Antibody mutations at the interface with ubiquitin-related modifier 1

A histidine sits just before the two glycines that end ubiquitin-related modifier 1, the target here. The site takes in this tail, a glycine-rich loop and neighbouring hydrophobic side chains. The binder is an antibody Fv.

Target sequence: MAAPVSLQVEFGGGAELLFDGVKKHQVTLPSQPEPWDIRNLLKWIKQNLLKERPELFMQGESVRPGILVLINDADWELMGELDYKLQDQDNVLFISTLHGG

Starting design: VH: QVQLVQSGAEVKKPGASVKVSCKASGYTFTDYNINWVRQATGQGLEWMGWMLVEYGAAGYAQKFQGRVTMTRNTSISTAYMELSSLRSEDTAVYYCARMPLWGSPDSPDGLDVWGQGTTVTVSS VL: QSVLTQPPSVSAAPGQKVTISCSGSSSNIGGLGVYWYQQLPGTAPKLLIYSNSKRPSGIPDRFSGSKSGTSATLGITGLQTGDEADYYCGTEDFSGFISPVFGGGTKLTVL

Here is the predicted structure of the unmutated complex.
């Protein structure tokens, strides 16, 4: 069983509007059999935080093209993307150029 | 009251660089993103890139990747676009335009305020 | 090549009506809001229509917009000589990196 993980999830650049306009979320991920990685975090975000228009945030099991993902201020491309295993007290930032409609 | 005011016309030689400024007033600069769009004489609008003002991050059209840099200085509410390795086909009017963050149903969701344009002439 | 297709020109007499079409795809017009811009000669573009059919403050109601499937239409009634301009549709494309896209523009001549 993976231990619970506490982290900050932040949405910016306009993405926060898909989440009731709330930029910063203090998140406690419950214990589970598999380790928490970004792939599993995104599933959790979709189920627990995402309020509307999931097609503007997600594509398949990942973020849609045009969403920038930073893990502790580093581009997730340098960190393993979906396979990055979350550490306690991580900061994960999703930045979008989404515009209203 | 809301406006974007751009720097003046530029004449450049091939191979040089140009840096165009775009000063915002009448609104909270970090609440909007700045897009750069150019238009050659008698041609359509060509999107060059966007600047996420709050974060200082930019995204560029593939055609300009490697030649364009978009920046901003939030303390003076000013965005910048620099285009290097200029060619005669870069002769155009360059516009900055703001685009709202994901807004209310009554807010414009396109490029709602445009700068007056900056003519850049690249003489051969 | 423009991602969005517009007729290159349209014309009509003062007082008449015109429509300007804009054809796109499911990755732009089909999924995101459409905007229209008016560019008078020698000036910067001006937003006429946003969210498919809404008008910014100061735009008269003789300008209208609509969207159906992957196509959008700008309607202009009661044409005036001052409406002679280039008209561009725009939206965002999300087939890859999200970016604004424009039609090639339509020159309106008022005869």
């Amino acid at each position: 069983m993976a231990a619970p993980v506490s982290l900050q999830v932040e949405f910016g650049g306009g993405a926060e509007l898909l989440f009731d306009g709330v930029k910063k979320h203090q998140v406690t991920l419950p214990s589970q059999p598999e380790p928490w990685d970004i792939r599993n975090l995104l599933k959790w975000i979709k189920q627990n935080l995402l309020k509307e228009r999931p097609e503007l945030f997600m594509q398949g099991e990942s973020v849609r093209p045009g969403i920038l993902v930073l893990i502790n201020d580093a581009d997730w491309e340098l960190m393993g993307e979906l396979d990055y295993k979350l550490q306690d007290q991580d900061n994960v930032l999703f930045i979008s150029t989404l515009h209203g409609g | 009251q809301v406006q974007l005011v751009q720097s003046g016309a530029e004449v450049k030689k091939p191979g040089a660089s140009v840096k165009v400024s775009c000063k915002a007033s009448g609104y909270t600069f970090t609440d909007y993103n700045i897009n750069w769009v150019r238009q050659a004489t008698g041609q359509g609008l060509e999107w060059m890139g966007w600047m996420l003002v709050e974060y200082g991050a930019a995204g560029y059209a593939q055609k300009f990747q490697g030649r364009v840099t978009m920046t901003r200085n939030t303390s003076i509410s000013t965005a910048y676009m620099e285009l290097s390795s200029l060619r005669s086909e870069d002769t155009a009017v360059y516009y900055c335009a703001r685009m709202p963050l994901w807004g209310s149903p009554d807010s414009p969701d396109g490029l709602d305020v445009w700068g007056q344009g900056t003519t850049v002439t690249v003489s051969s | 090549q423009s991602v969005l297709t517009q007729p290159p020109s349209v014309s009509a007499a003062p007082g008449q009506k015109v429509t300007i079409s804009c054809s796109g795809s499911s990755s732009n017009i089909g999924g995101l809001g459409v905007y229209w811009y008016q560019q008078l000669p020698g000036t910067a573009p001006k937003l006429l229509i946003y969210s498919n059919s809404k008008r910014p403050s100061g735009i008269p109601d003789r300008f209208s917009g609509s969207k159906s499937g992957t196509s959008a239409t700008l309607g202009i009634t009661g044409l005036q000589t001052g409406d002679e301009a280039d008209y561009y549709c725009g939206t965002e494309d999300f087939s890859g990196f999200i970016s604004p896209v424009f039609g090639g523009g339509t020159k309106l001549t008022v005869l």

Every structure and binding outcome below comes from computation, not experiment. Antibody residues are marked heavy or light and numbered sequentially along each chain. Each candidate is built from and compared with the reference, the best design so far, which is initially the starting design.

Heavy D109, in CDR-H3, rests against target G101. Would changing D to E at this position hurt the antibody's grip?

Prediction: Yes, binding is expected to weaken, and the reference stays. The candidate cannot be placed reliably, but since the charge is unchanged, the extra length may be the problem.

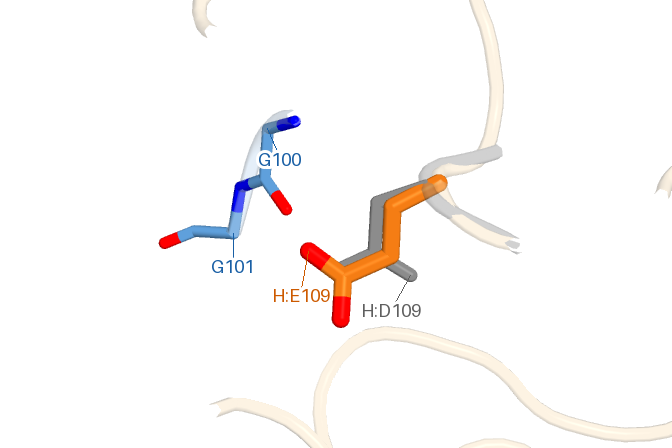
Heavy D to E at position 109, laid onto the reference pose near target G100 and G101, with the old side chain gray, the new one orange and target residues blue. Each close-up shows one of several predicted models, with close polar atoms joined by dashes; the description keeps to bonds found in a majority of the models.

Heavy P100 grazes target L98 and H99, while heavy D109 meets target G101. Is P to L at position 100, with D to S at 109, an upgrade or a downgrade?

Prediction: A downgrade, so neither is kept. No dependable pose emerges, and the two effects cannot be separated.

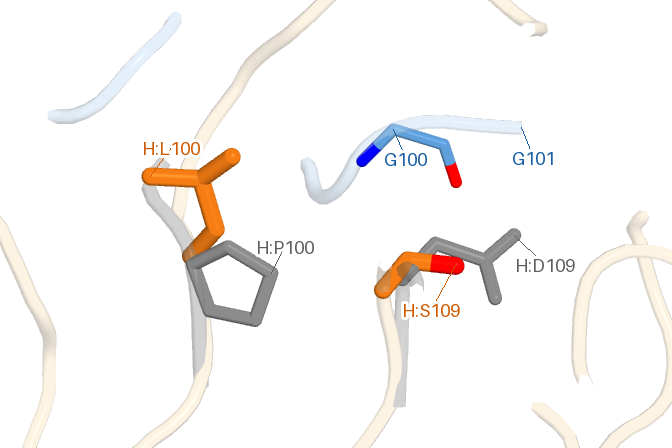
Heavy P to L at position 100 and D to S at 109, overlaid near target G100 and G101.

Heavy W102, in CDR-H3, lies against target L17. How does W to F at position 102 change affinity?

Prediction: It probably raises it, and this candidate becomes the reference. Heavy F102 touches target L17 and G21, while light F94 stops packing against target R64. The smaller ring may fit more easily beside the target's helix.

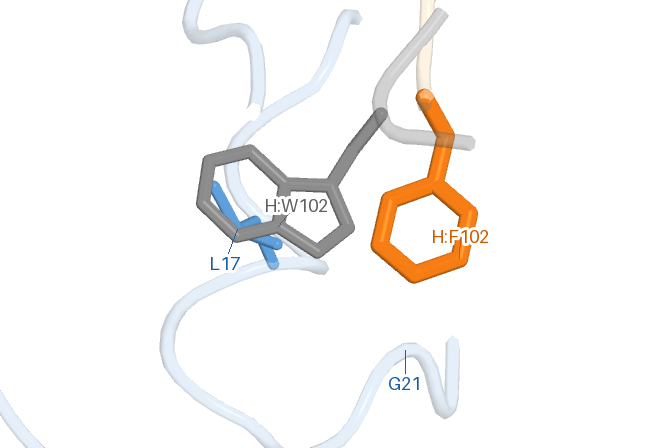
Heavy W to F at position 102, in the new pose with target L17 and G21.

Heavy P100 now makes a hydrogen bond through its backbone to target H99. Would you expect P to Q at this position to destabilise the complex?

Prediction: Yes, severely, so proline stays. No trustworthy pose shows why, though proline's rigid ring may hold CDR-H3 in a useful shape.

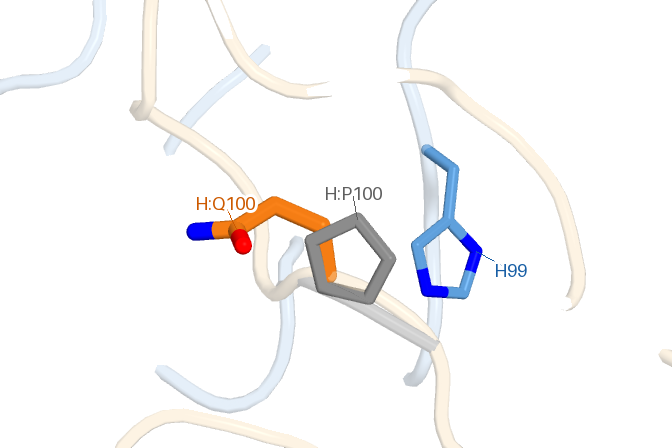
Heavy P to Q at position 100, overlaid near target H99.

Light F94, in CDR-L3, touches target L56, and its backbone bonds to target R64. How does F to L at light position 94 alter recognition when paired with P to Q at heavy position 100, beside target H99?

Prediction: Recognition worsens greatly, and both are dropped. The binding geometry is uncertain. The heavy mutation does very poorly alone, so this says little about the leucine.

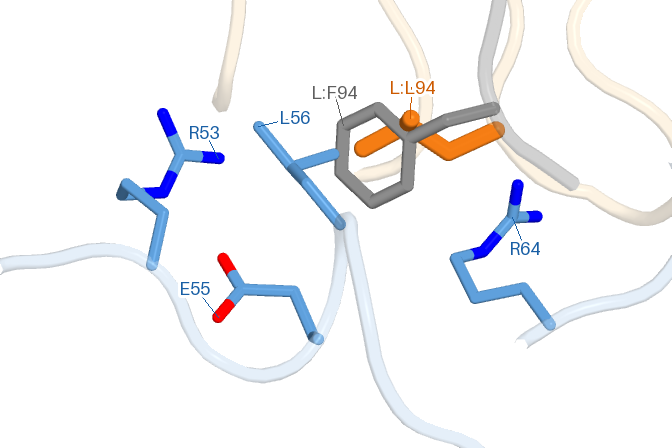
Light F to L at position 94, overlaid near target R53, E55, L56 and R64.

Light L32, in CDR-L1, only brushes target L56 and L98. Would L to Y at position 32 loosen the antibody's hold?

Prediction: Yes, modelled binding weakens, and the reference stands. The larger ring may be hard to accommodate in this particular design, but there is no reliable structure to check.

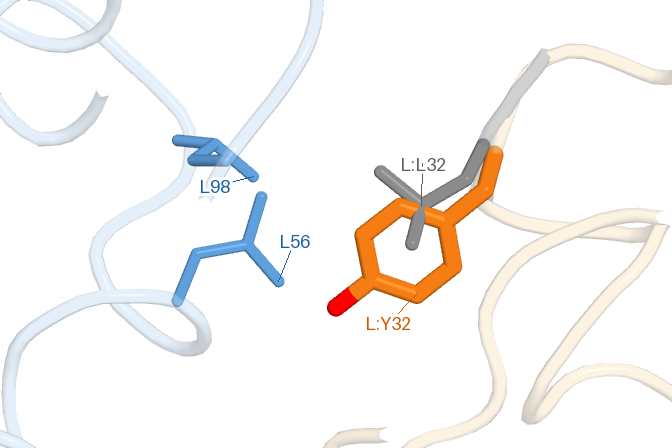
Light L to Y at position 32, overlaid near target L56 and L98.

Heavy Y55, in CDR-H2, covers target G12, L93 and I95. For binding, is Y to G at position 55 an upgrade or a downgrade?

Prediction: A large downgrade, so tyrosine stays. The candidate has no convincing pose. Glycine lacks a side chain, and would presumably leave this hydrophobic strand surface uncovered while loosening the loop.

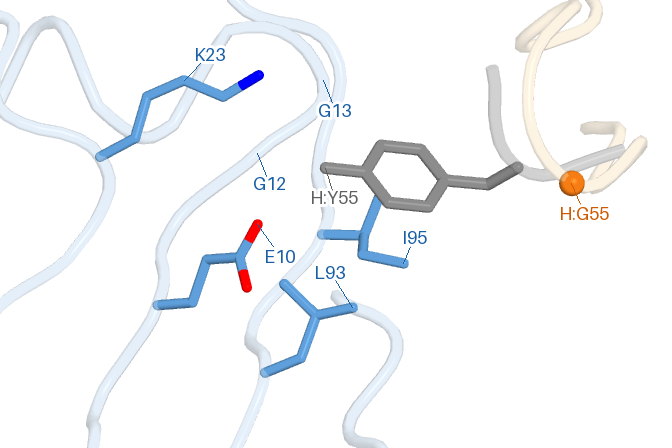
Heavy Y to G at position 55, overlaid near target E10, G12, G13, K23, L93 and I95.

Light I98, in CDR-L3, hydrogen-bonds through its backbone to target T97. What does I to P at position 98 do to affinity?

Prediction: It probably raises it, and the proline joins the reference. Light P98 nestles against target G66 and L98, and the pose shifts. Heavy F102 trades target G21 for G14, L18 and L56, while heavy W50 and P100 lose their respective hydrogen bonds to target T97 and H99. A stiffer loop and better hydrophobic packing may outweigh those losses.

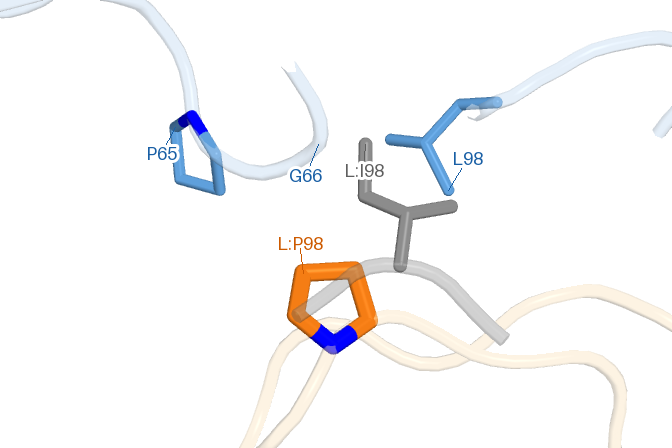
Light I to P at position 98, in the new pose with target P65, G66 and L98.

Heavy W50, in CDR-H2, leans on target T97, and light P98 on target G66 and L98. Would you expect W to H at heavy position 50, with P to K at light position 98, to destabilise the complex?

Prediction: Yes, greatly, and neither is kept. The pose is unresolved. Both mutations put more polar groups at packing positions, so either could be responsible.

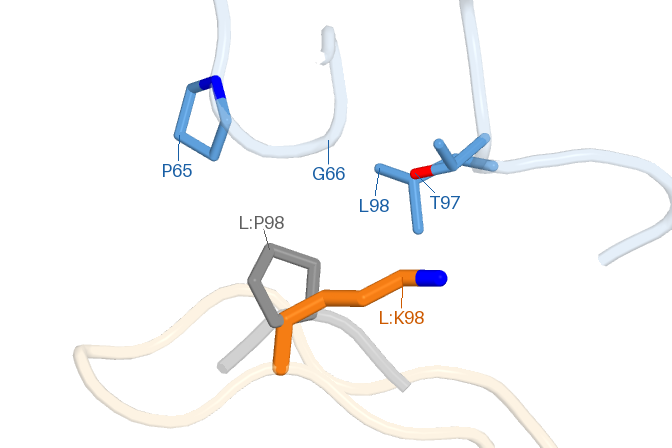
Light P to K at position 98, overlaid near target P65, G66, T97 and L98.

Neither heavy A57, in CDR-H2, nor light L32 has a consistent target contact in the reference. How do A to R at heavy position 57 and L to Y at light position 32 alter recognition?

Prediction: Recognition improves greatly, and both carry forward. Heavy R57 lies along target L70 and hydrogen-bonds to the backbone of target D73, as suits a long side chain with a polar tip. Light Y32 reaches target G100, and light F94 gains target G66. Added reach may explain the gain, but neither mutation earns sole credit: the tyrosine was unfavourable alone, though that was before the pose shifted.

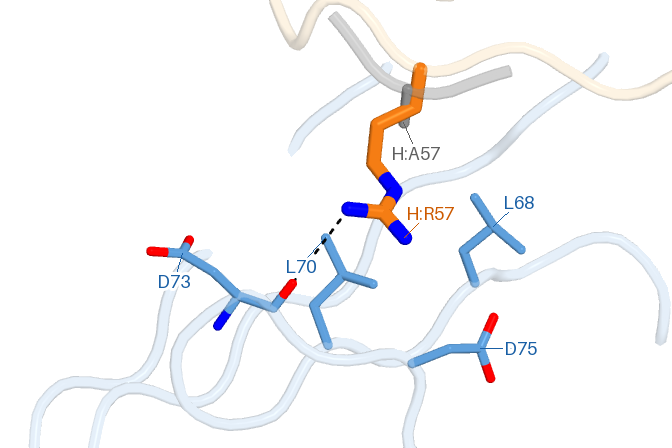
Heavy A to R at position 57, with target L68, L70, D73 and D75.

Heavy G103, in CDR-H3, skims target L17 and H99. Would G to D at position 103 hurt the grip?

Prediction: Yes, binding is expected to weaken, so glycine stays. The aspartate finds no steady partner, and hydrogen bonds disappear between heavy Y55 and target E10, heavy R57 and target D73, and heavy F102 and target G13. An unpaired charge or lost backbone freedom may unsettle the fit.

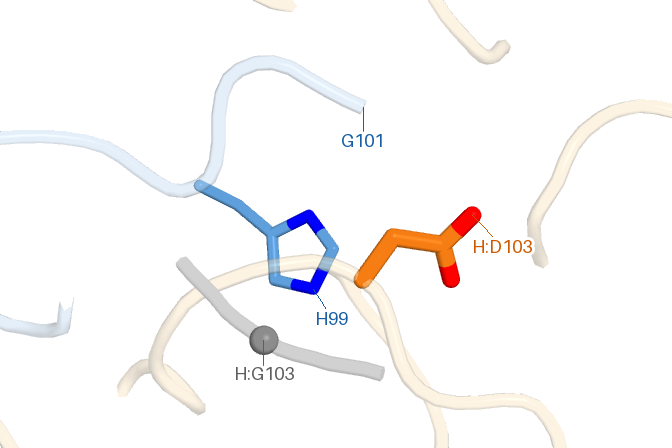
Heavy G to D at position 103, in the new pose with target H99 and G101.

Heavy L52 touches target I95 and T97, while heavy R57 engages target L70 and D73. Is L to Y at position 52, with R to L at 57, an upgrade or a downgrade?

Prediction: A large downgrade, leaving the reference unchanged. Heavy Y52 contacts target G12, G13 and I95, bonding to the G13 backbone. Heavy L57 keeps target L70 but loses the bond to D73. Some packing appears elsewhere, but heavy Y55 leaves target G12, light Y32 leaves target G100, and light E92 loses its bond to target H99. These losses may outweigh the gains.

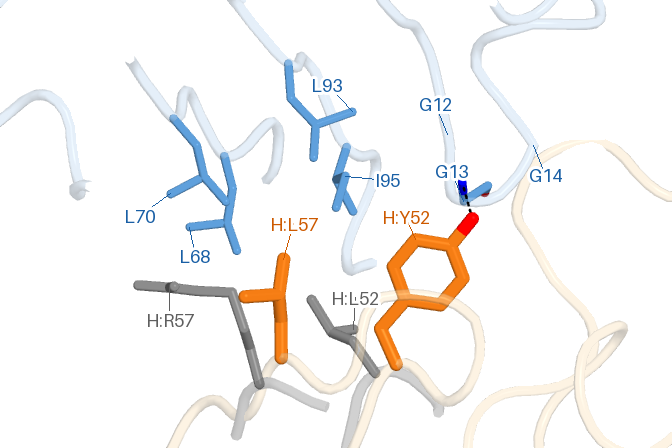
Heavy L to Y at position 52 and R to L at 57, with target G12, G13, G14, L68, L70, L93 and I95.

Heavy P108 grazes target H99. Light E92, in CDR-L3, sits against target L98 and H99 and hydrogen-bonds to the target backbone at H99 and G100. How do P to F at heavy position 108 and E to L at light position 92 change affinity?

Prediction: They probably lower it sharply, and both are dropped. Heavy F108 still scarcely reaches target H99, and light L92 retains only target L98. Heavy W50 and M99 gain target L98, but light F94 loses target P65, G66 and L98. Leucine's inability to make side-chain hydrogen bonds is a plausible cause.

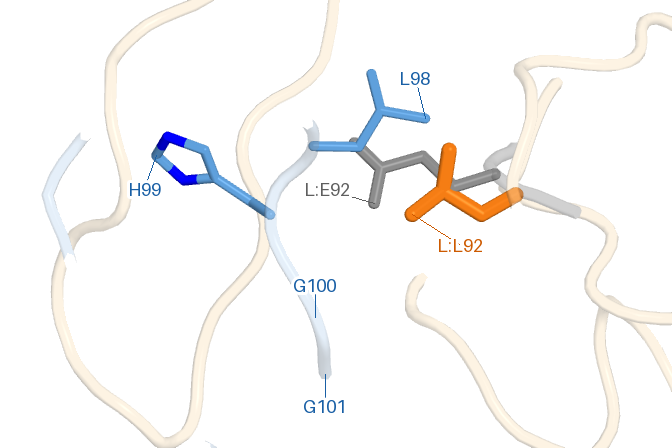
Light E to L at position 92, with target L98, H99, G100 and G101.

Heavy G103 lightly touches target L17 and H99, and light E92 bonds to the tail's backbone. Would G to Y at heavy position 103, with E to L at light position 92, destabilise the complex?

Prediction: Yes, severely, so the reference holds. Heavy Y103 meets target L56 and H99 and bonds to the latter through its backbone. Light L92 again keeps only target L98, which light P98 no longer contacts. The shared leucine looks the likeliest cause, although it is not tested alone.

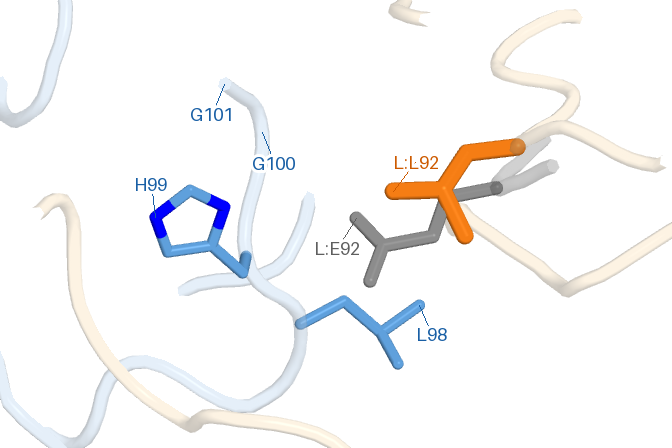
Light E to L at position 92 in this candidate, with target L98, H99, G100 and G101.

In CDR-H3, heavy L101 rests on target G13 and heavy D109 on target H99. How do L to Y at position 101 and D to Y at 109 alter recognition?

Prediction: Recognition worsens, and neither is kept. Both tyrosines preserve the old contacts, and heavy Y101 adds target G14. However, heavy Y55 loses its bond to target E10, and light F94 leaves target G66. The extra bulk may nudge other loops out of place.

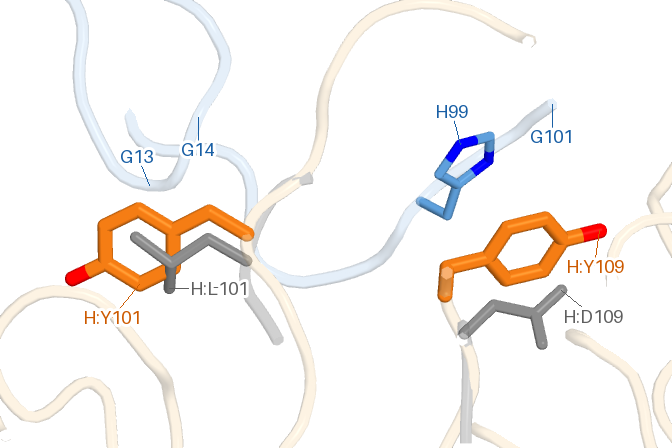
Heavy L to Y at position 101 and D to Y at 109, with target G13, G14, H99 and G101.

The best design overall combines heavy F102 and R57 with light P98 and Y32, and is predicted to bind far better than the start.

Final design: VH: QVQLVQSGAEVKKPGASVKVSCKASGYTFTDYNINWVRQATGQGLEWMGWMLVEYGRAGYAQKFQGRVTMTRNTSISTAYMELSSLRSEDTAVYYCARMPLFGSPDSPDGLDVWGQGTTVTVSS VL: QSVLTQPPSVSAAPGQKVTISCSGSSSNIGGYGVYWYQQLPGTAPKLLIYSNSKRPSGIPDRFSGSKSGTSATLGITGLQTGDEADYYCGTEDFSGFPSPVFGGGTKLTVL

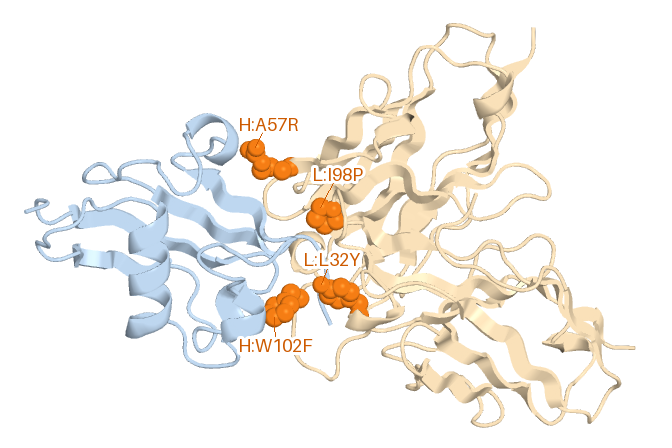
The final complex, with the target pale blue, the antibody pale orange and side chains that differ from the start as orange spheres.

What does this target want from a binder? On its folded body, the predictions favour aromatic packing: heavy Y55 over target G12, L93 and I95, and phenylalanine rather than tryptophan at heavy 102, against target L18, L56 and the glycine-rich loop. Hydrophobic heavy W50 and L52 cover target T97. Long charged side chains add polar links, with heavy E54 forming a salt bridge to target K23 and heavy R57 reaching the backbone of target D73.

Along the tail, the predictions favour a hydrogen-bonding glutamate at light 92, a compact proline at light 98 and the ring of light F94 beside target L98. Light Y32 is favoured only in the later design, alongside heavy R57.

They argue against stripping the ring from heavy Y55, replacing heavy P100, lengthening heavy D109 or putting an acid at heavy 103. Paired mutations also caution against swapping the polar side chains at light 92 and heavy 57 for leucine, even when new packing appears elsewhere.